# Designing a nanobody against a bacterial DUF971 family protein

Target, the DUF971 family protein: MQNYIQVKKIWQENDRQLGIIWTDDRKDIFDVVVLRRKCPCALCIDEWTHEPKLKPEDVPETLRPLMIQSVGRYALNIQFDDGHTTGIYTFTYLRELADGA

Starting nanobody, numbered sequentially along the chain: QVQLQESGGGLVQAGGSLRLSCAASGGTVSDLSMAWFRQAPGKAREFAAGIERGGGSTDYEDSVKGRFTISRDNAKNTMYLQMNSLKPEDTAVYYCAADDGIILGRPDREELYDYWGKGTQVTVSS

Structure prediction before any mutation:
């Protein structure tokens, strides 16, 4: 699997959304609540069944990001105000989430 | 609202040095992606140097590598461009630019930056 799409810029659009401009000039906006519900870390996804351990209703609609950081040039770490800090979202994964299809 | 003010421009002989300053207000320089652009007479504005938010990586246009150094002083909330071994082709208006997003890859496009200073003139005589 090859990742040829890269990120130009990541920003916080508002208290509840972040944005990404990709190298193909596409712009995608992500709801932080949706990102939290789809966190790929081992606390949130069962490693054997690949089913979510996190119930969507346990993520409040008022969730805010506390910090957004790049991880190298391949991923994003988001620290959420619910105390969850272990989420590392590869840009490949974020692009797949944005594609939704 | 981030505001940027450049200073330190002037007239200098070829081979000389200048240090440009970009003072920021309404934001903290360590939290900004920042860059210097320049516009020579009759030419499009072009990237000269950039520095990532968080104080890490720098990038330079090829013609200034080894001669220009971009830096920040967090205590003074100011970005600098140290320009050494100046050449007449470095004559331009120099602009400070900033953005509060994370810029990855090449930082050399004007549209990546939301905040701009008014510019400072640098003239290098032969």
């Amino acid at each position: 699997m090859q990742n040829y799409i890269q990120v130009k810029k990541i920003w916080q659009e508002n208290d509840r959304q972040l944005g990404i401009i990709w190298t193909d000039d596409r712009k995608d906006i992500f709801d932080v609540v949706v990102l939290r519900r789809k966190c790929p870390c081992a606390l949130c996804i069962d490693e054997w069944t690949h089913e979510p351990k996190l119930k969507p209703e346990d993520v409040p609609e008022t969730l805010r990001p506390l910090m957004i950081q790049s991880v190298g040039r391949y991923a994003l770490n988001i620290q959420f105000d619910d105390g969850h800090t272990t989420g590392i979202y590869t840009f490949t994964y974020l692009r797949e989430l944005a594609d939704g299809a | 609202q981030v505001q940027l003010q450049e200073s330190g421009g002037g007239l200098v002989q070829a081979g000389g040095s200048l240090r440009l300053s970009c003072a920021a207000s309404g934001g903290t320089v360590s939290d900004l992606s920042m860059a210097w652009f320049r516009q020579a007479p009759g030419k499009a504005r072009e990237f000269a140097a950039g520095i990532e938010r968080g104080g890490g990586s720098t990038d330079y246009e090829d013609s200034v590598k080894g001669r220009f150094t971009i830096s920040r002083d967090n205590a003074k909330n100011t970005m600098y461009l140290q320009m050494n071994s100046l050449k007449p082709e470095d004559t331009a208006v120099y602009y400070c630019a900033a953005d509060d997003g994370i810029i990855l890859g090449r930082p050399d496009r004007e549209e990546l930056y939301d905040y701009w200073g008014k510019g400072t003139q640098v003239t290098v005589s032969s």

All structures here are computer models, and the effects on binding are predicted from them rather than measured.

## CDR3 beside the target's Lys9 and Ile10

Trial 1. The binder's Gly101, in CDR3, only grazes the target's Ile10 and Trp11. What does adding a methyl group with G101A do?

Prediction: The replacement is deleterious, and the nanobody cannot be placed reliably. Glycine's flexibility may matter in this version of the loop. The starting design remains the parent sequence.

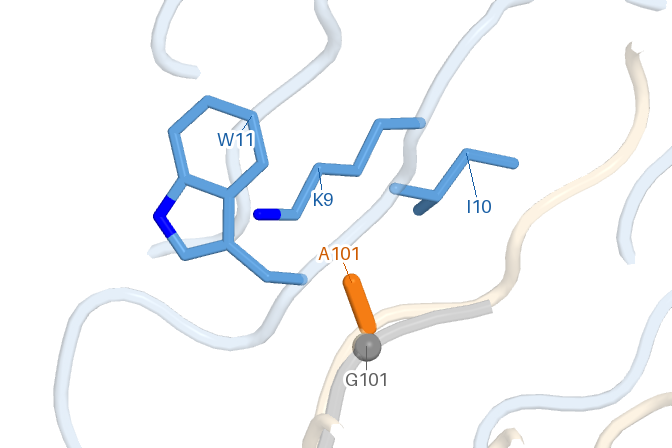
G101A beside the target's Lys9, Ile10 and Trp11, with the old side chain gray, the new one orange and target residues blue. Throughout, dashed lines are the polar contacts of just the one model drawn; only those that persist from model to model count as bonds in the text.

Trial 2. The binder's Ser57, in CDR2, has no consistent contact. Its Ile103 rests against the target's Lys9, and its Leu112 backbone hydrogen-bonds to that lysine. How does S57N+I103T+L112Y fare?

Prediction: The set is deleterious and leaves the binding position uncertain. Polar threonine may suit the lysine's hydrocarbon stem less well, but no single replacement can be blamed.

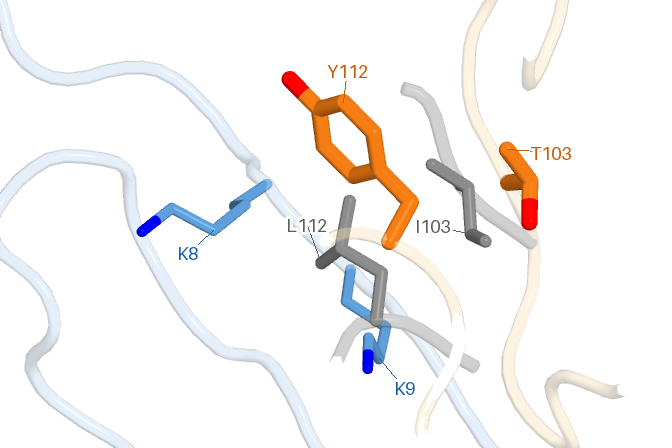
L112Y and I103T with the target's Lys8 and Lys9.

Trial 3. The binder's Ile102 makes a backbone hydrogen bond with the target's Ile10 and lies against Ile68 and Gln69. Binder Gly105 brushes target Val7 and Arg73, while binder Asp114 brushes Lys9. What follows from I102T+G105P+D114F?

Prediction: The effect is strongly deleterious, with no dependable model of the complex. Threonine offers less hydrophobic surface and proline restricts the backbone, and either could disturb the loop.

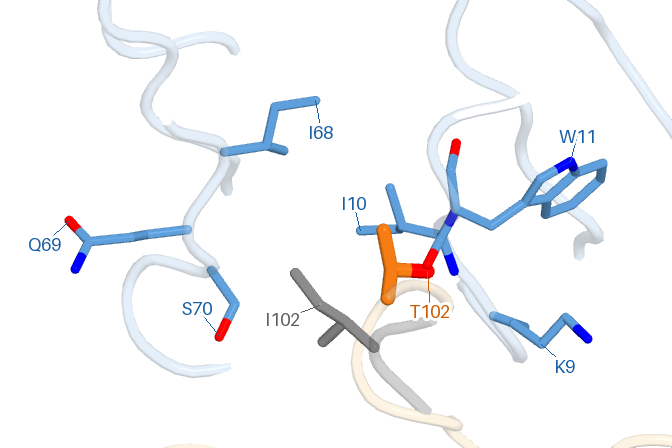
I102T, overlaid on the parent complex, near the target's Ile10, Ile68 and Gln69.

Trial 4. I102D+G105E puts acids at two of those binder positions, one against the target's Ile68 and the other near Arg73. How does the interface respond?

Prediction: This pair is deleterious, and no clear binding arrangement emerges. A carboxylate is probably a poor neighbor for the target's nonpolar Ile68, though its effect is not isolated.

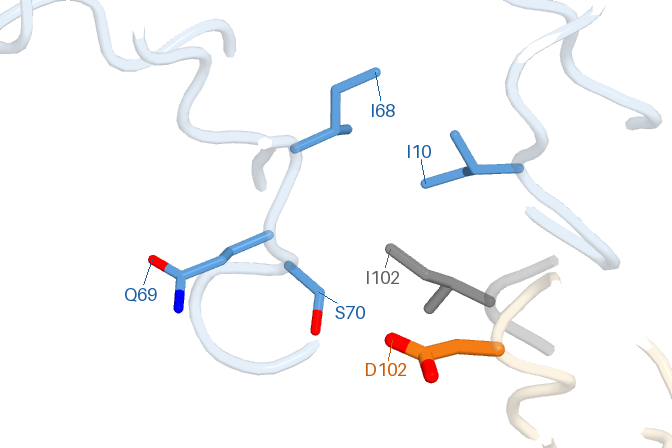
I102D, overlaid on the parent complex, with the target's Ile10, Ile68, Gln69 and Ser70.

Trial 5. The binder's Asp99 lies against the target's Lys9 and forms a salt bridge with it. What happens with D99R+I102L, which reverses that charge and reshapes the side chain beside target Ile68?

Prediction: The outcome is strongly deleterious, and the placement becomes unreliable. Arginine would turn attraction to Lys9 into repulsion, although the leucine may also contribute.

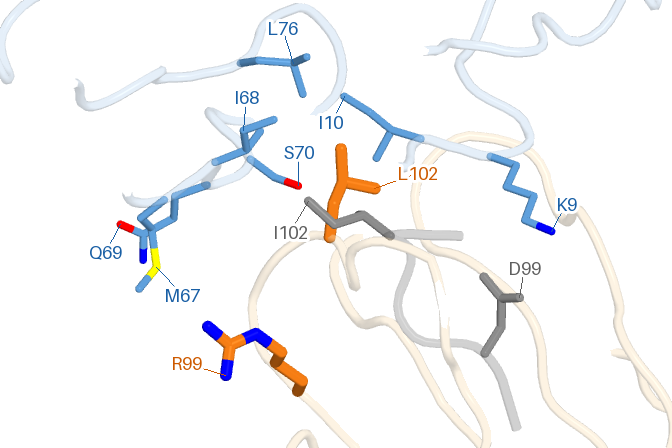
I102L and D99R with the target's Lys9, Ile10, Ile68 and Gln69.

Trial 6. G101A+I102V adds a carbon near the target's Trp11 and removes one from the side chain touching Ile68 and Gln69. What is the net effect?

Prediction: It is deleterious, again without a trustworthy pose. G101A alone behaves similarly, so this says little about valine.

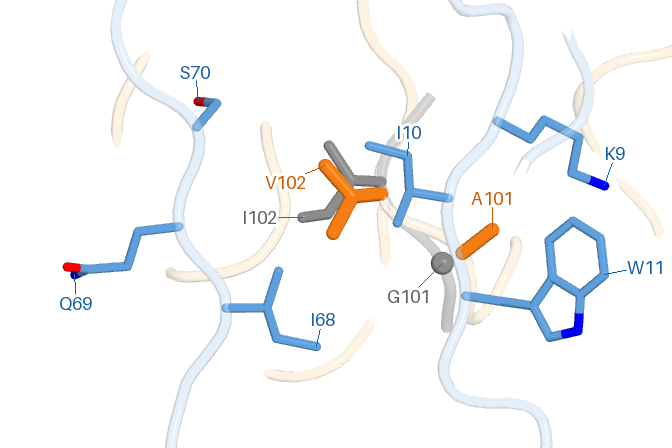
I102V and G101A near the target's Ile10, Trp11 and Ile68.

Trial 7. The binder's Leu104 nestles against the target's Val7 and Phe91, and its backbone bonds with that of Lys8. What if I102T+L104N makes both it and the residue beside target Ile68 polar?

Prediction: The pair is strongly deleterious, and the nanobody finds no settled position. Both replacements remove hydrocarbon from largely nonpolar contacts, which is the likely cost.

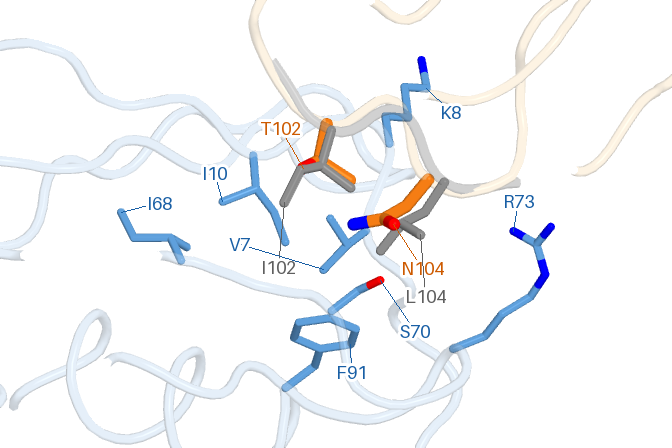
L104N and I102T, overlaid on the parent complex, with the target's Val7, Ile10, Ile68 and Phe91.

## Around the target's Lys8 and Lys9

Trial 8. The binder's Asp99 and Ile103 both meet the target's Lys9, and its Leu104 meets Val7 and Phe91. D99Q+I103L+L104F removes the charge but keeps the other two hydrophobic. Where does that lead?

Prediction: The combination is deleterious and yields no reliable complex. Losing the salt bridge or crowding in a phenylalanine could each account for it.

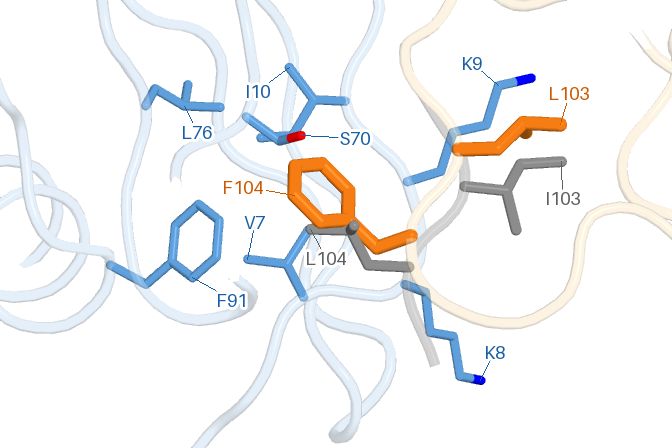
L104F and I103L with the target's Val7, Lys9, Ile10 and Phe91.

Trial 9. The binder's Arg109 sits close to the target's Lys8, and both are positive. What does R109Q do?

Prediction: It is beneficial, and this variant becomes the parent sequence. Gln109 only skims Lys8, and binder Asp99 loses its close packing with Lys9 while keeping the salt bridge. The gain therefore probably comes from relieving repulsion.

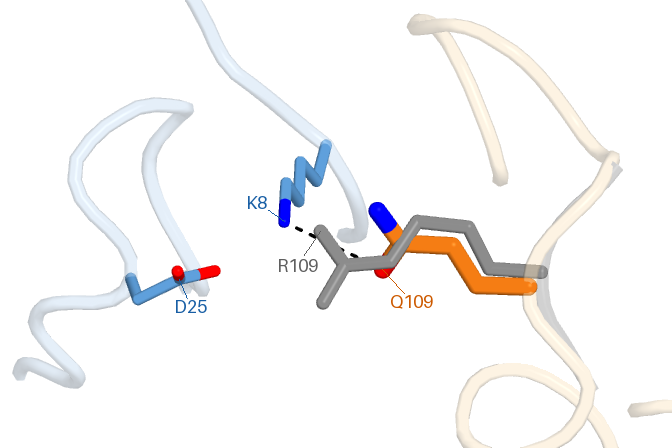
R109Q with the target's Lys8 and Asp25.

Trial 10. The binder's Ile103 leans on the target's Lys9. How does I103D, an acid next to that lysine, compare?

Prediction: Aspartate is strongly deleterious here, leaving the pose in doubt. The position seems to need hydrophobic bulk more than an opposite charge.

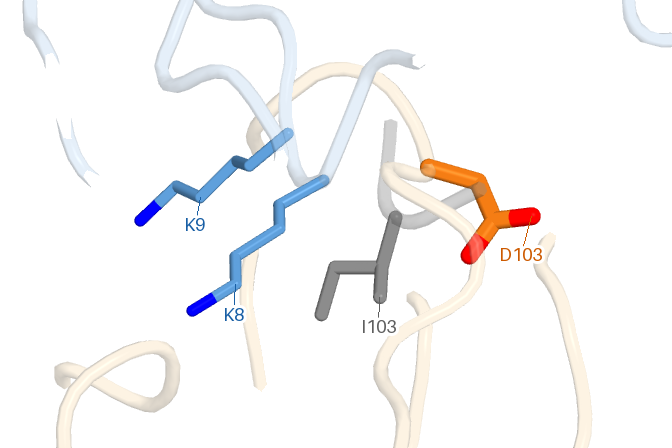
I103D, overlaid on the parent complex, beside the target's Lys8 and Lys9.

Trial 11. Binder Gly101 still grazes the target's Ile10 and Trp11, and binder Ile103 still meets Lys9. What comes of G101A+I103L?

Prediction: Together they are beneficial, and both enter the parent sequence. The nanobody shifts, bringing Ala101 against the target's Lys9. Leu103 now contacts Ile10, Ser70 and Phe91 and makes a backbone hydrogen bond with Ile10. Binder Ile102 gains contact with Ile10, Trp11 and Gln12 but leaves Gln69, while binder Leu104 gives up Val7 and its backbone bond to Lys8.

The loop appears to reseat with Leu103 on the hydrophobic patch. Both replacements appeared earlier in deleterious variants, so their value probably depends on each other or on the surrounding sequence.

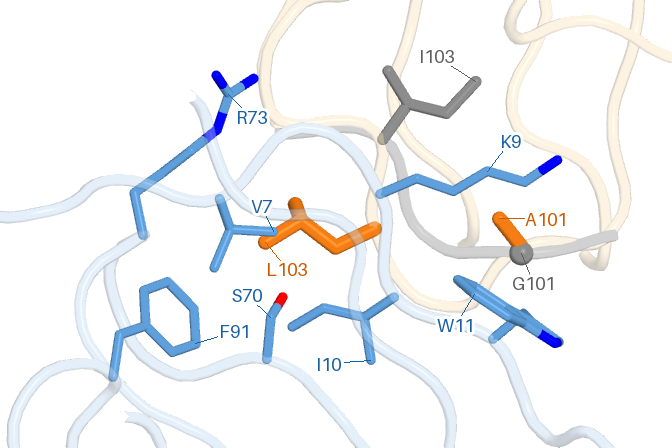
I103L and G101A with the target's Lys9, Ile10, Trp11, Ser70 and Phe91.

Trial 12. The binder's Leu112 now lies along the target's Lys8 and keeps its backbone bond to Lys9, which binder Asp114 lightly touches. What is the effect of L112F+D114L?

Prediction: A strongly deleterious result follows, with no dependable placement. The ring may fit poorly, or the lysines may favor having an acid nearby.

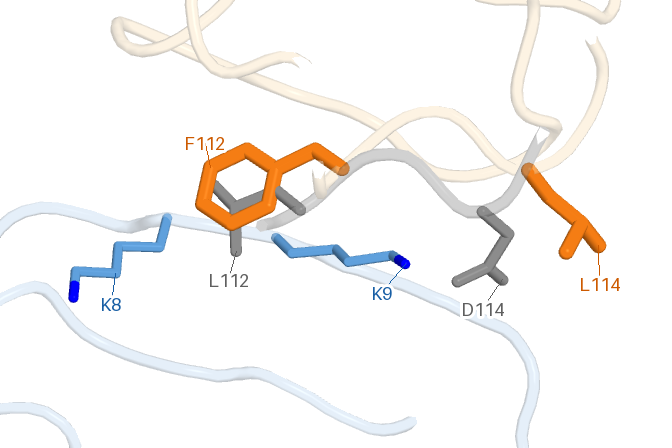
L112F and D114L beside the target's Lys8 and Lys9.

## Arg73 and the neighboring hydrophobic surface

Trial 13. Binder Ser57 now brushes the target's Arg73, binder Gly105 makes a backbone bond with Lys8, and binder Leu112 touches both lysines. How does S57W+G105E+L112E do?

Prediction: The set is strongly deleterious, and the pose moves. Trp57 still only brushes Arg73. Glu105 keeps the backbone bond, rests against Lys8 and bonds through its backbone to Arg73. Binder Leu103 and Leu104 also reach Arg73, and binder Arg53 hydrogen-bonds to target Gln12. Glu112, however, loses the bond to Lys9 and scarcely meets Lys8, which may outweigh all the added contacts.

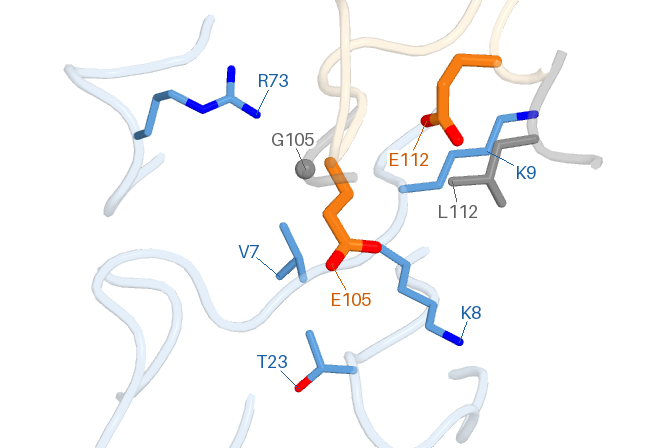
G105E and L112E with the target's Lys8, Lys9 and Arg73.

Trial 14. The binder's Glu52, in CDR2, forms a salt bridge with the target's Arg73. Binder Ile102 touches Ile10, Trp11, Gln12 and Ile68, with its backbone bonded to Ile10. What does E52G+I102P bring?

Prediction: The change is strongly deleterious, and the complex cannot be modelled with confidence. Glycine cannot form the salt bridge and proline has no backbone NH to donate, so either could be responsible.

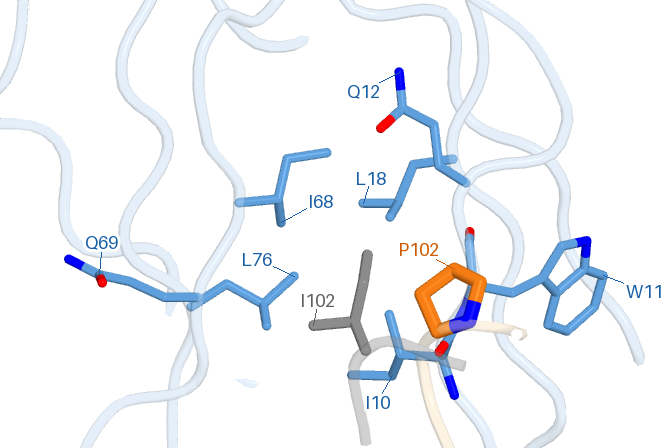
I102P, overlaid on the parent complex, among the target's Ile10, Trp11, Gln12 and Ile68.

Trial 15. Binder Leu104 rests on the target's Lys9, and binder Gly105 bonds to the backbone of Lys8. Binder Arg106 lies against Lys8 and hydrogen-bonds to target Gln6. What happens with L104I+G105M+R106T?

Prediction: The combination is beneficial and becomes the parent sequence. Met105 keeps the backbone bond and spreads across the target's Val7, Lys8 and Arg73, while Ile104 and Thr106 make only glancing contact. Binder Ala101 gains contact with Trp11, and binder Gln109 now rests against Lys8 and hydrogen-bonds to it. Methionine's added surface and the removal of another positive charge near Lys8 are both plausible causes, but neither is isolated.

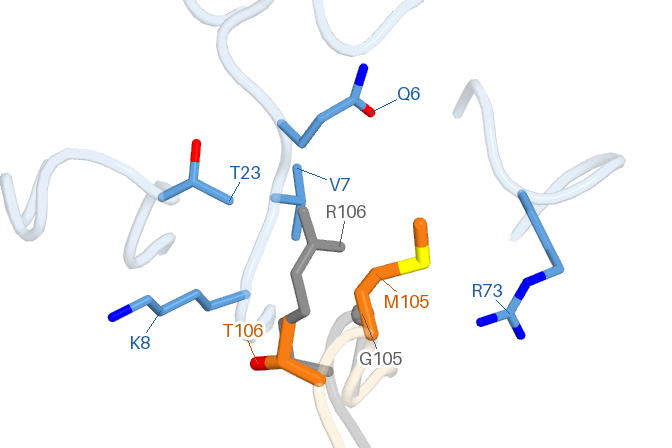
G105M and R106T with the target's Gln6, Val7, Lys8 and Arg73.

Trial 16. The binder's Ile104 only skims the target's Lys8, Lys9 and Arg73. How does I104E fare among these positive residues?

Prediction: Glutamate is strongly deleterious, and Ile104 stays. Glu104 grazes the lysines without forming a salt bridge. The contacts change too little to explain so large an effect.

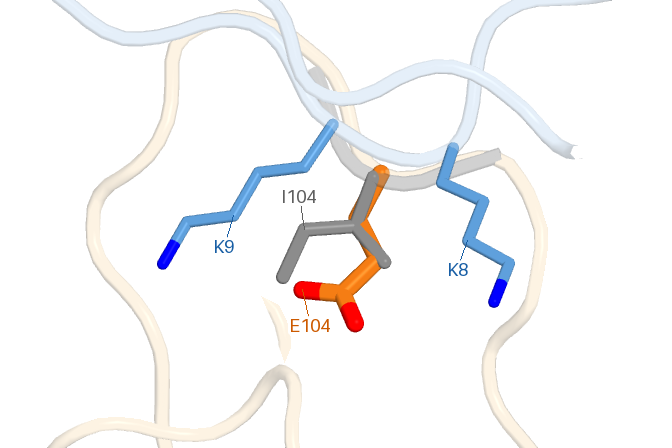
I104E near the target's Lys8 and Lys9.

Trial 17. The binder's Leu103 sits against the target's Ile10 and Phe91, with a backbone bond to Ile10. What does the larger ring of L103Y do?

Prediction: Tyrosine proves strongly deleterious, so Leu103 is kept. Tyr103 preserves those contacts and adds Val7 and Ser70, but the binder loses Glu52's salt bridge with Arg73 and Gln109's contacts with Lys8. The extra bulk probably disturbs the fit elsewhere.

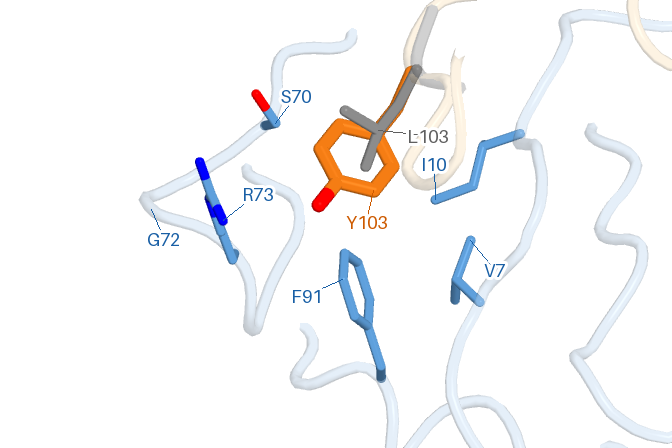
L103Y with the target's Val7, Ile10, Ser70 and Phe91.

## The whole interface

The best design comes from trial 15 and carries G101A+I103L+L104I+G105M+R106T+R109Q. It is predicted to be far better than the starting nanobody, and its interface is modelled with confidence.

Final sequence: QVQLQESGGGLVQAGGSLRLSCAASGGTVSDLSMAWFRQAPGKAREFAAGIERGGGSTDYEDSVKGRFTISRDNAKNTMYLQMNSLKPEDTAVYYCAADDAILIMTPDQEELYDYWGKGTQVTVSS

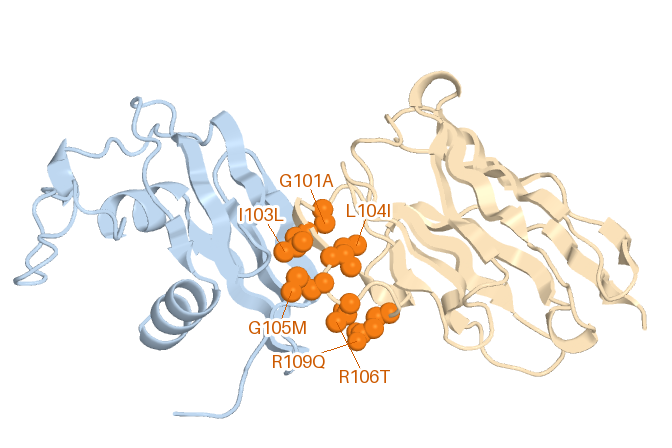
The final complex, with the target pale blue, the binder pale orange and side chains that differ from the start as orange spheres.

The predictions favor a CDR3 that forms backbone hydrogen bonds with the target's strand from Lys8 to Ile10 and covers the nearby surface with aliphatic side chains. Binder Ile102 lies against the target's Ile10, Trp11, Ile68 and Gln69, and every variant replacing it is predicted to be deleterious, though always alongside other changes. Binder Leu103 suits Ile10 and Phe91, Met105 covers Val7, Lys8 and Arg73, and Leu112 lies along both lysines. Small Ala101 fits against Lys9 and Trp11, but is favored only in the company of Leu103.

Charge has to be placed precisely. The favored design keeps salt bridges from binder Asp99 to target Lys9 and from binder Glu52 to target Arg73, and offers neutral Gln109 to Lys8. The predictions argue against arginine at binder position 109, tyrosine at 103, and acids at 103 or 104, even with the target's lysines close by.